The target was cerato-platanin from Fomitopsidaceae.

Target sequence: MRVSVLSSLTALAMSTLVFAQITPPIYDEVSFSSKYTDTNASVDTLTCGDQLAAEGYATVGAIPGNIAGFANITSADSSLCGKCYVLEYAGAFLTVRVVDTAGDGFVVTKGAYETLTGNQTPIPPSVDARVLEGPTSC

Starting minibinder sequence: VEEKDGFNIKFIIKKNKSITIGISIYEDKNYVYFVVYIQIKINGKPIYKSKKKYKYKKKKNKYKYYKKKIIIILKKIIKIIIKYILQ

Backbone model:
């Protein structure tokens, strides 16, 4: 029953600020794939490929940051293409740039997934990660 | 399978300042963890980021104990907001 403290902070913010909003936590599934390991692959293999090429990125390896597929990217002209999300799981953080579609949630590299999931043994095939921020400029 | 709880707070001040706060709460057998994410932006540009994990040993009077720890964390957050918004 931690909601009453949050409600008090909301009421105070409404009396002193232009706008304050408290929302419930947002989670989404994070899994991994080998799809993004070929750094020489053309960005044309990615759903956001045309936008990435227009930004000057020719290959998967040229794209800055930890790239990911994201289920909410449903077409090449999605406004989410190239945006970043901050993910958190069990106190570990991972920022991803979404560049491709996915079947569900976020699909990252195995290395990025290990950063997020830490020393879990065995490594789970997916986790529900907290989506702390996004879509946002990277 | 730990119980997950949490919340987000977003403040928008004079259209050009925003504060994003994410708090996640985890439990294991012996400990409660508060994971706190803070980002402050002015004109869309981040000027402050913080990612912190607070670990506390579980106590029998969970409600009173958690309330105290949440209040301490919120006081720290308020001090950060004052420092960066009022400068």
């Amino acid at each position: 029953m931690r909601v009453s403290v949050l409600s008090s902070l909301t009421a105070l913010a409404m009396s002193t600020l232009v706008f304050a909003q408290i929302t419930p936590p947002i989670y989404d599934e994070v899994s991994f794939s080998s799809k993004y390991t070929d750094t020489n692959a053309s960005v044309d293999t990615l759903t956001c490929g045309d936008q990435l090429a227009a930004e000057g990125y020719a290959t998967v390896g040229a794209i800055p940051g930890n790239i990911a597929g994201f289920a909410n990217i449903t077409s090449a002209d999605s406004s989410l293409c190239g945006k970043c999300y901050v993910l958190e799981y069990a106190g570990a953080f991972l920022t991803v740039r979404v560049v491709d579609t996915a079947g569900d949630g976020f699909v990252v590299t195995k290395g990025a997934y290990e950063t997020l999931t830490g020393n879990q043994t065995p490594i789970p095939p997916s986790v529900d990660a907290r989506v702390l921020e996004g879509p946002t400029s990277c | 399978v730990e119980e997950k709880d949490g919340f987000n707070i977003k403040f928008i001040i004079k259209k050009n300042k925003s504060i994003t706060i994410g708090i996640s709460i985890y439990e294991d057998k012996n400990y409660v963890y508060f994971v706190v994410y803070i980002q402050i932006k002015i004109n869309g540009k981040p000027i402050y980021k913080s990612k912190k994990k607070y670990k506390y040993k579980k106590k029998k009077n969970k409600y009173k104990y958690y309330k105290k720890k949440i209040i301490i964390i919120l006081k720290k957050i308020i001090k950060i907001i004052i420092k960066y918004i009022l400068q």

All structures and binding outcomes described here came from computation, and none was measured in an experiment.

The first variant combined p.Ile12Leu in the binder's first strand with p.Gly22Leu in its second, and it ranked lower than the starting design, which remained the incumbent. Binder Ile12 had shared a backbone hydrogen bond with target Phe19, while Gly22 had only grazed target Arg130 and Leu132. The variant could not be placed reliably on the target. Leucine favors strands less than isoleucine and needs far more room than glycine, so either change might have been responsible.

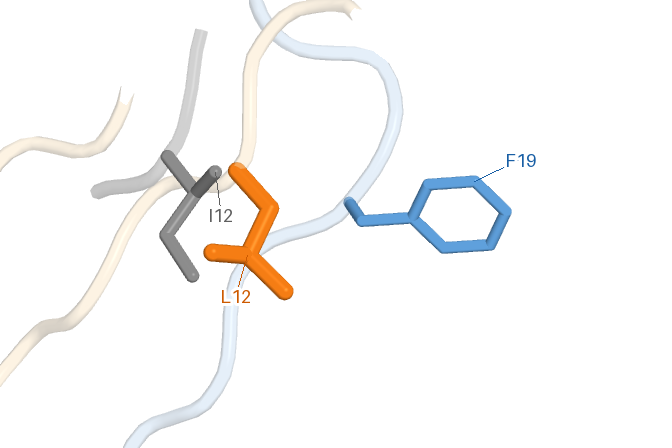
Close-up of p.Ile12Leu beside target Phe19, with the old side chain in gray, the new one in orange and the target in blue. The close-ups each come from a single predicted structure, whose polar contacts are dashed; the text follows the consensus of the predictions, so the two can differ.

Pairing p.Lys4Ile with p.Lys51Asn left predicted binding about the same, and the incumbent stayed. In the first strand, Lys4 had rested against target Tyr27, whereas isoleucine found no lasting partner. In the fourth strand, Asn51 lay against target Phe93 as lysine had. Binder Asn8 gained a hydrogen bond to the backbone of target Pro24, and binder Thr20 met target Glu133. Neither lysine appeared essential, although these gains may have masked a cost.

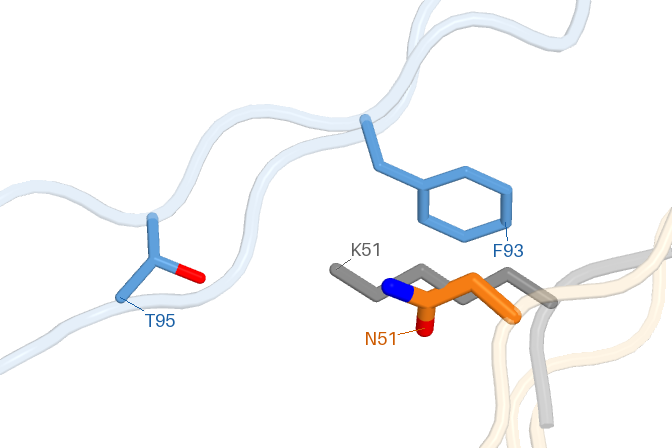
The p.Lys51Asn mutation with target Phe93 and Thr95.

The mutations p.Gln39Arg and p.Lys51Leu were together predicted to diminish binding and were dropped. Gln39, in the third strand, had hydrogen-bonded to target Glu133, and Lys51 had lain against target Phe93. Arginine beside an acid and leucine beside an aromatic ring both looked chemically reasonable, yet no dependable complex emerged, and the contacts did not explain why.

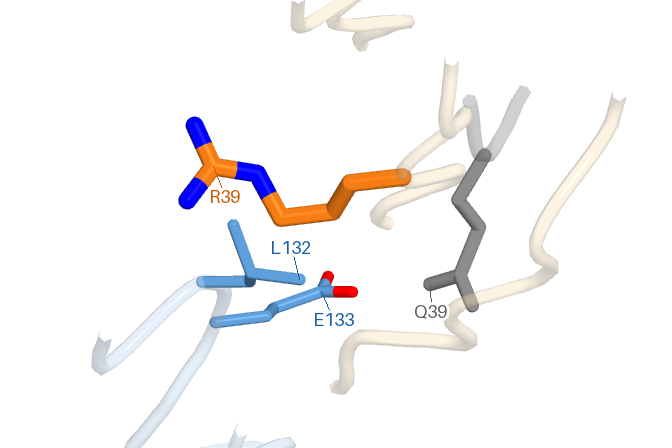
The p.Gln39Arg mutation near target Leu132 and Glu133, with the variant laid onto the earlier design's pose.

On its own, p.Ile23Val had no appreciable effect on predicted affinity and was not retained. This second-strand residue hydrogen-bonded to target Arg130 through its backbone, and valine kept that bond. Both side chains are hydrophobic and branched at the beta carbon, which probably let the smaller one support the strand equally well.

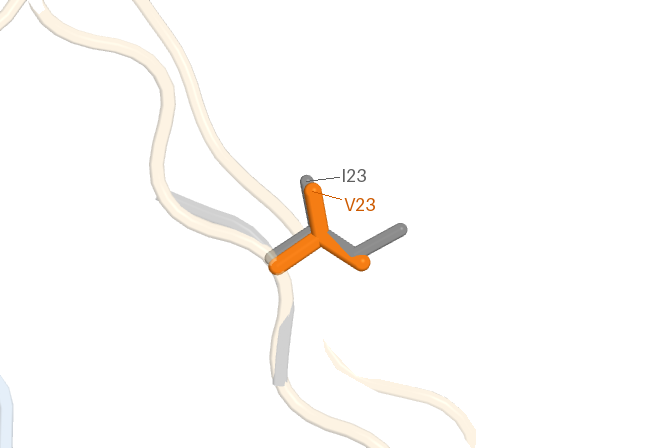
The p.Ile23Val mutation, with no target residue close enough to be drawn.

A variant carrying p.Phe7Leu, p.Gln39Arg and p.Lys51Leu ranked below the incumbent. Phe7, in the first strand, had leaned on target Leu6 and made a backbone hydrogen bond to target Arg130. Leucine offered less hydrophobic surface, and the binding arrangement became uncertain. However, the other two mutations had already ranked lower without it, so the loss could not be assigned to the missing ring.

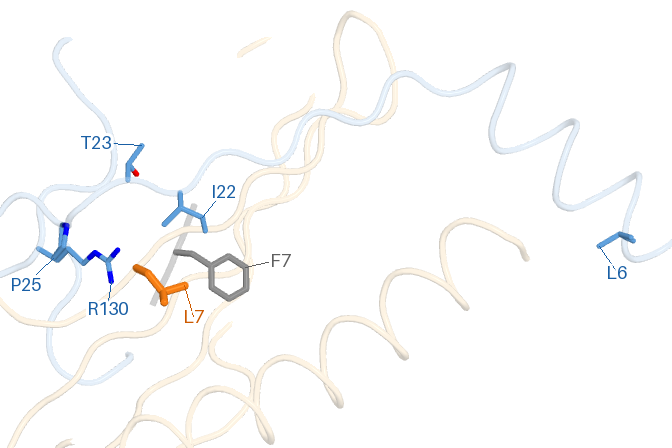
The p.Phe7Leu mutation among target Leu6, Ile22, Thr23, Pro25 and Arg130.

For p.Phe7Ile, p.Tyr37Asn and p.Lys51Asn together, the predicted effect was strongly negative. Tyr37, in the third strand, had covered target Val86, Phe93 and Leu132 while hydrogen-bonding to target Glu133. A short, polar asparagine could hardly do both jobs, and no credible docking remained. Since Asn51 had been tolerated earlier, suspicion fell on the two lost aromatic rings, though their shares could not be separated.

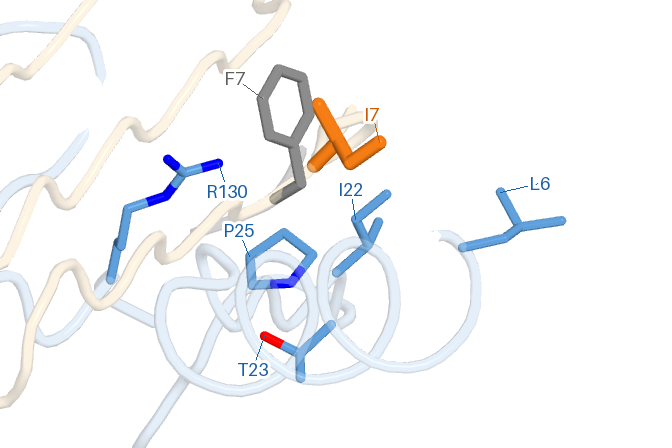
The p.Phe7Ile mutation with target Leu6, Ile22, Thr23, Pro25 and Arg130.

Combining p.Lys51Ala with p.Tyr66Leu was expected to reduce affinity, so neither was kept. Alanine removed most of the side chain that had reached target Phe93. Tyr66, in the binder's helix, had made no persistent target contact, so any effect there was presumably indirect, perhaps through the binder's own fold. The complex was too uncertain to distinguish these possibilities.

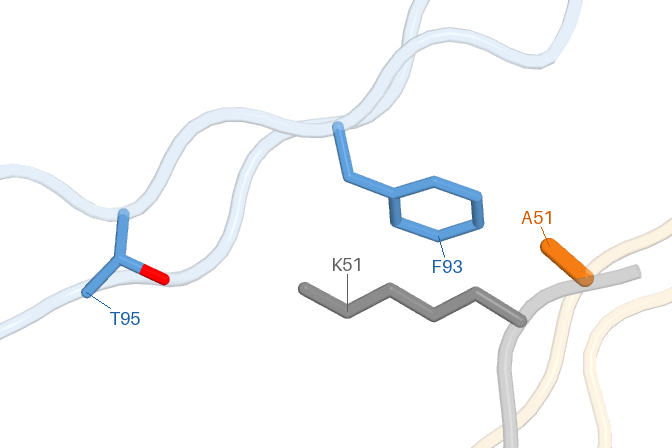
The p.Lys51Ala mutation beside target Phe93 and Thr95.

The variant with p.Tyr37Arg and p.Lys53Arg ranked far lower and had no well-defined position on the target. Lys53, in the fourth strand, had sat against target Gly91, and arginine preserved its charge. At position 37, arginine put a charged group where a ring had covered hydrophobic target residues. That seemed the likelier source of the loss, although it was not tested alone.

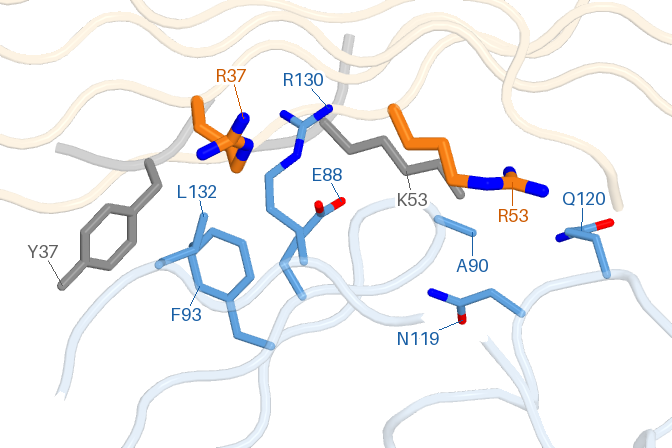
The p.Tyr37Arg and p.Lys53Arg mutations with target Glu88, Ala90, Phe93, Asn119, Gln120, Arg130 and Leu132.

The single mutation p.Ile23Asp was predicted to diminish binding sharply. Aspartate could in principle have kept the backbone hydrogen bond to target Arg130, and might even have attracted that residue's positive charge, but the binder no longer settled into a reliable pose. Given that valine had been tolerated, the position probably needed a hydrophobic, strand-favoring side chain to hold the backbone in place.

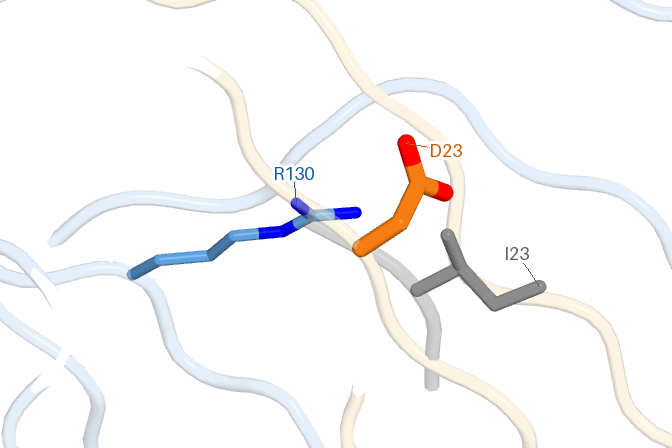
The p.Ile23Asp mutation near target Arg130.

Another lone mutation, p.Tyr26Glu, was expected to reduce affinity greatly. From the second strand, Tyr26 had pressed against target Glu88 and Ala90, hydrogen-bonding to the former and to the backbone of the latter. With glutamate, no convincing complex was found. The swap removed both the ring and its hydroxyl donor and brought a negative charge toward Glu88, a plausible recipe for repulsion.

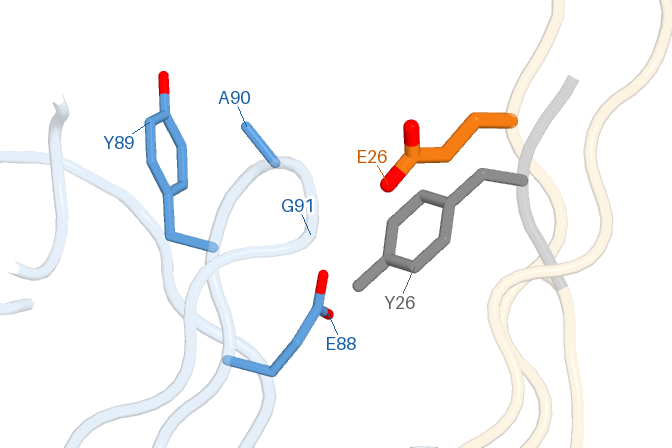
The p.Tyr26Glu mutation with target Glu88, Tyr89, Ala90 and Gly91.

Together, p.Ser24Glu, p.Tyr37Trp and p.Lys53Leu ranked far below the starting design, which was still the incumbent. Ser24, in the second strand, had bridged target Glu88 and Arg130 with hydrogen bonds, a role suited to a small hydroxyl that can both donate and accept. Glutamate may have crowded that site or repelled Glu88, tryptophan may have been too large for the site of Tyr37, and leucine changed the group facing target Gly91. Without a trustworthy pose, none could be singled out.

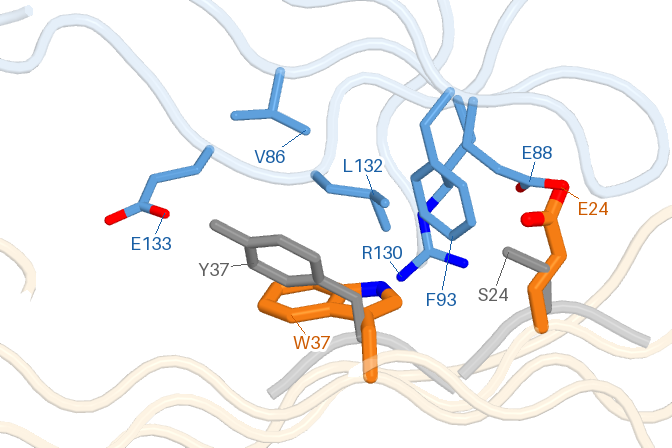
The p.Tyr37Trp and p.Ser24Glu mutations with target Val86, Glu88, Phe93, Arg130, Leu132 and Glu133, the variant laid onto the earlier design's pose.

The first-strand mutations p.Lys10Asn and p.Phe11Leu were predicted to boost binding, and this variant became the incumbent. Asn10 kept the backbone pairing with target Gln21. Leu11 still touched target Ala20 but gave up phenylalanine's contact with target Ala13. Elsewhere, binder Asn8 gained a hydrogen bond to the backbone of target Leu132, and binder Thr20 reached target Glu133 as Gln39 lost its bond to it. Smaller side chains may have let the strand seat better, but the contacts offered no clear cause.

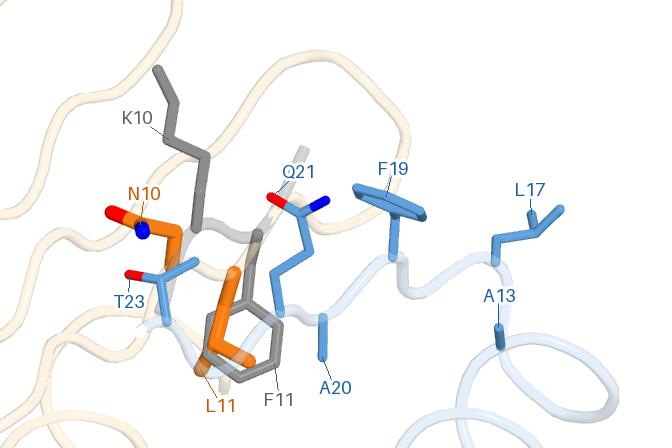
The p.Lys10Asn and p.Phe11Leu mutations with target Ala13, Leu17, Phe19, Ala20, Gln21 and Thr23.

Adding p.Val1Met, p.Gly6Ala and p.Ile13Leu was expected to enhance affinity, and all three were carried forward. At the binder's N-terminus, Met1 reached target Ala90, where valine had lacked a steady partner. In the first strand, the methyl of Ala6 rested on target Pro25 and Arg130, which glycine had only brushed, and Leu13 lay against target Thr16 and Leu17 instead of Val18. Binder Glu3 gained a hydrogen bond to target Tyr27 as Lys4 left it, and binder Asn8 traded its bond to target Leu132 for one to Thr23. Better nonpolar packing was a plausible explanation, with the credit undivided.

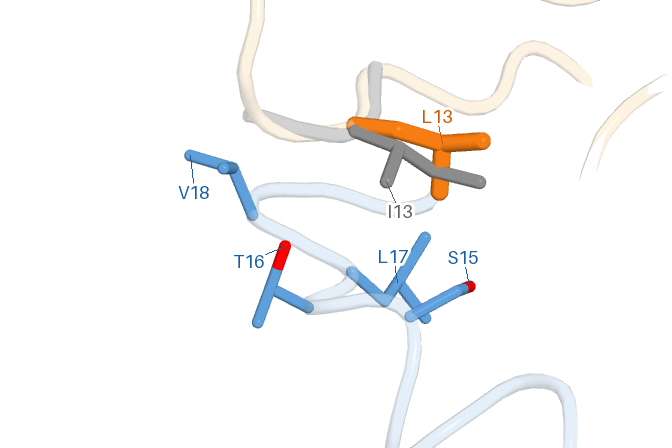
The p.Ile13Leu mutation with target Ser15, Thr16, Leu17 and Val18, the old binder laid onto the new pose.

With p.Ile82Arg alone, the design ranked higher and became the incumbent. Ile82, in the binder's helix, had touched target Ser8, but arginine made no stable target contact. The surroundings shifted instead: binder Lys75 no longer sat near the like charge of target Arg2, which now formed a salt bridge with binder Asp5 and touched binder Phe7. Binder Ile9 met target Val5, while Lys75 lost that contact and binder Ile78 left target Leu9. The benefit was therefore probably indirect, arising from a repositioned target helix.

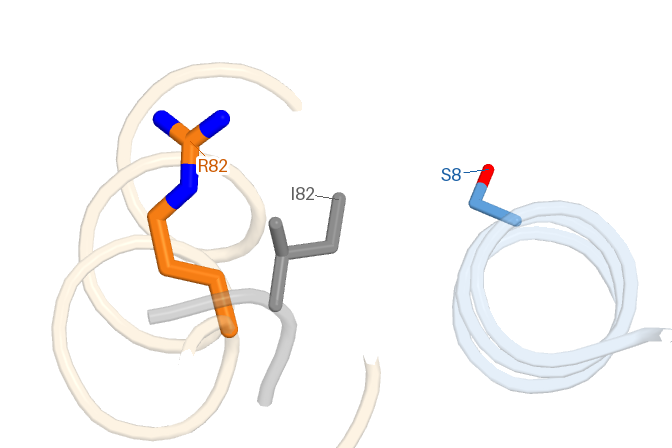
The p.Ile82Arg mutation near target Ser8.

The predicted effect of p.Ala6Gly, p.Ile12Thr and p.Lys51Phe was negative, and the set was discarded. Glycine gave up alanine's packing on target Pro25. Thr12 preserved the backbone pairing with target Val18 and Phe19 but lost isoleucine's packing against them. Phe51 touched target Val86 as well as Phe93, yet could not replace the hydrogen bond that Lys51 by then made to target Thr95. Binder Tyr37 also lost Phe93, suggesting that the new ring competed with it. Any of these changes could have contributed.

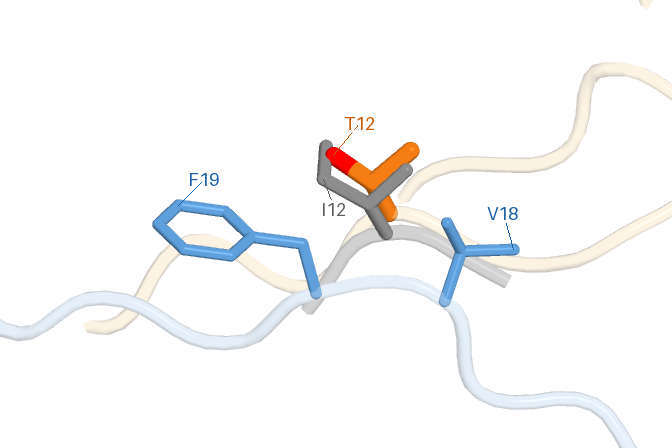
The p.Ile12Thr mutation beside target Val18 and Phe19.

A variant bearing p.Tyr37Phe and p.Lys51Pro also ranked lower. Phe37 still covered target Val86, Phe93 and Leu132, but without the hydroxyl it lost its hold on target Glu133. Pro51 stayed against target Phe93 and lost the bond to Thr95, while binder Leu74 and Ile85 shed contacts with the target's helix. The missing hydrogen bonds may have mattered, but so may proline, which lacks a backbone NH and tends to distort strands.

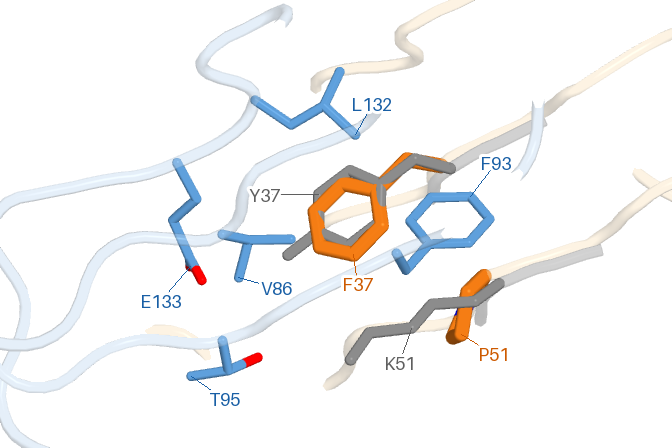
The p.Tyr37Phe and p.Lys51Pro mutations with target Val86, Phe93, Thr95, Leu132 and Glu133.

Introducing p.Gln39Leu with p.Pro46Val made little difference to predicted binding, and the incumbent stood. Leu39 remained against target Glu133 without the hydrogen bond that Gln39 had regained. In the fourth strand, Val46 only skimmed the target, as proline had. Binder Ile81 and Arg82 replaced Ile85 against target Leu12, and Lys51 lost its bond to target Thr95. The hydrogen bonds from positions 39 and 51 thus seemed dispensable in this setting.

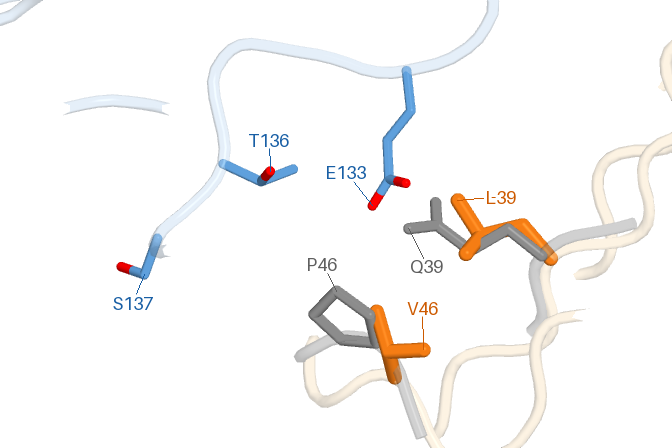
The p.Gln39Leu and p.Pro46Val mutations with target Glu133, Thr136 and Ser137.

The combination of p.Phe7Glu, p.Val35Ile and p.Tyr37Phe was predicted to diminish binding severely, leaving the pose unresolved. Phe7 had nestled against target Met1, Arg2 and Ile22, a largely hydrophobic setting likely to disfavor glutamate despite the nearby arginine. Val35, in the third strand, had fitted against target Glu88, Gly91 and Phe93, where isoleucine might have been cramped. Phe37 again lacked the hydroxyl for target Glu133. The individual costs remained unknown.

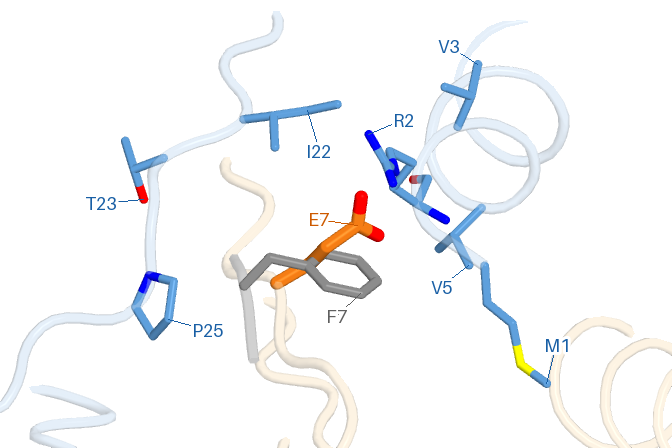
The p.Phe7Glu mutation with target Met1, Arg2, Val3, Val5, Ile22, Thr23 and Pro25.

Applied to this later incumbent, p.Ile12Leu and p.Gly22Leu once more ranked lower, though now with an interpretable complex. Leu12 kept isoleucine's backbone pairing and packing with target Val18 and Phe19. Leu22 pressed on target Arg130 and Leu132, which glycine had scarcely reached. Meanwhile, binder Tyr37 lost target Val86 and Phe93, and binder Asn8 lost a hydrogen bond to target Thr23. The added bulk at position 22 may have displaced more useful contacts, although it was never tested separately.

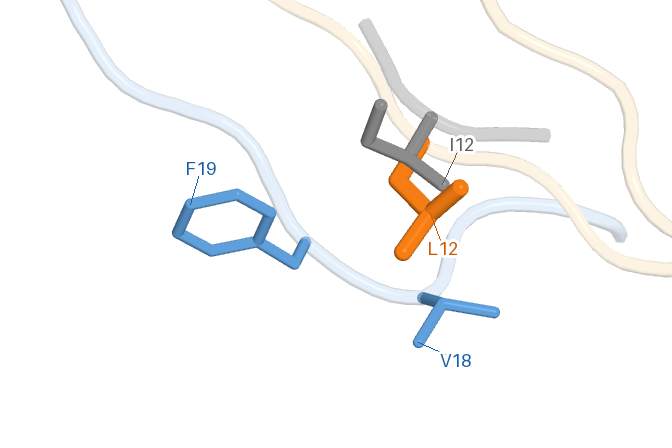
The p.Ile12Leu mutation with target Val18 and Phe19.

The best design overall carried p.Val1Met, p.Gly6Ala, p.Lys10Asn, p.Phe11Leu, p.Ile13Leu and p.Ile82Arg. It ranked far higher than the starting design, and its interface was predicted with confidence.

Final sequence: MEEKDAFNINLILKKNKSITIGISIYEDKNYVYFVVYIQIKINGKPIYKSKKKYKYKKKKNKYKYYKKKIIIILKKIIKIIRKYILQ

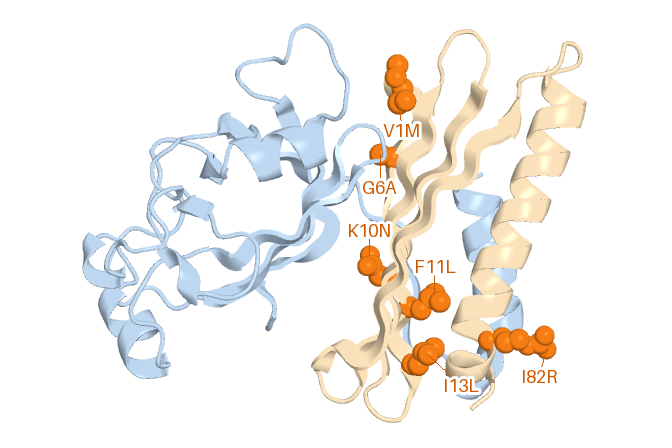
The whole final complex, with the target in pale blue, the binder in pale orange and side chains that differ from the start as orange spheres.

The predictions favored a binder whose first strand paired, through positions 8, 10, 12 and 14, with the target backbone from Thr16 to Thr23. Along that strand they favored Ala6 against target Pro25, an aromatic Phe7, and Ile12 against target Val18 and Phe19, with Asn10, Leu11, Leu13 and the terminal Met1 supported only as parts of combinations. In the binder's helix, hydrophobic Leu74, Ile78, Ile85 and Leu86 met the target's helix, and arginine was preferred to isoleucine at position 82.

Across the sheet, the predictions favored tyrosines that combined packing with hydrogen bonding: Tyr26 at target Glu88 and Ala90, and Tyr37 at target Val86, Phe93, Leu132 and Glu133. The clearest evidence, from single mutations, was for keeping Tyr26 and a branched hydrophobic residue at position 23, and for avoiding acids at both. Grouped mutations argued more tentatively for keeping Gly22, Ser24 and Val35 small, retaining Phe7 and Tyr37, and leaving a polar residue at position 51. Extra bulk or an apparently complementary charge was not enough to improve predicted binding.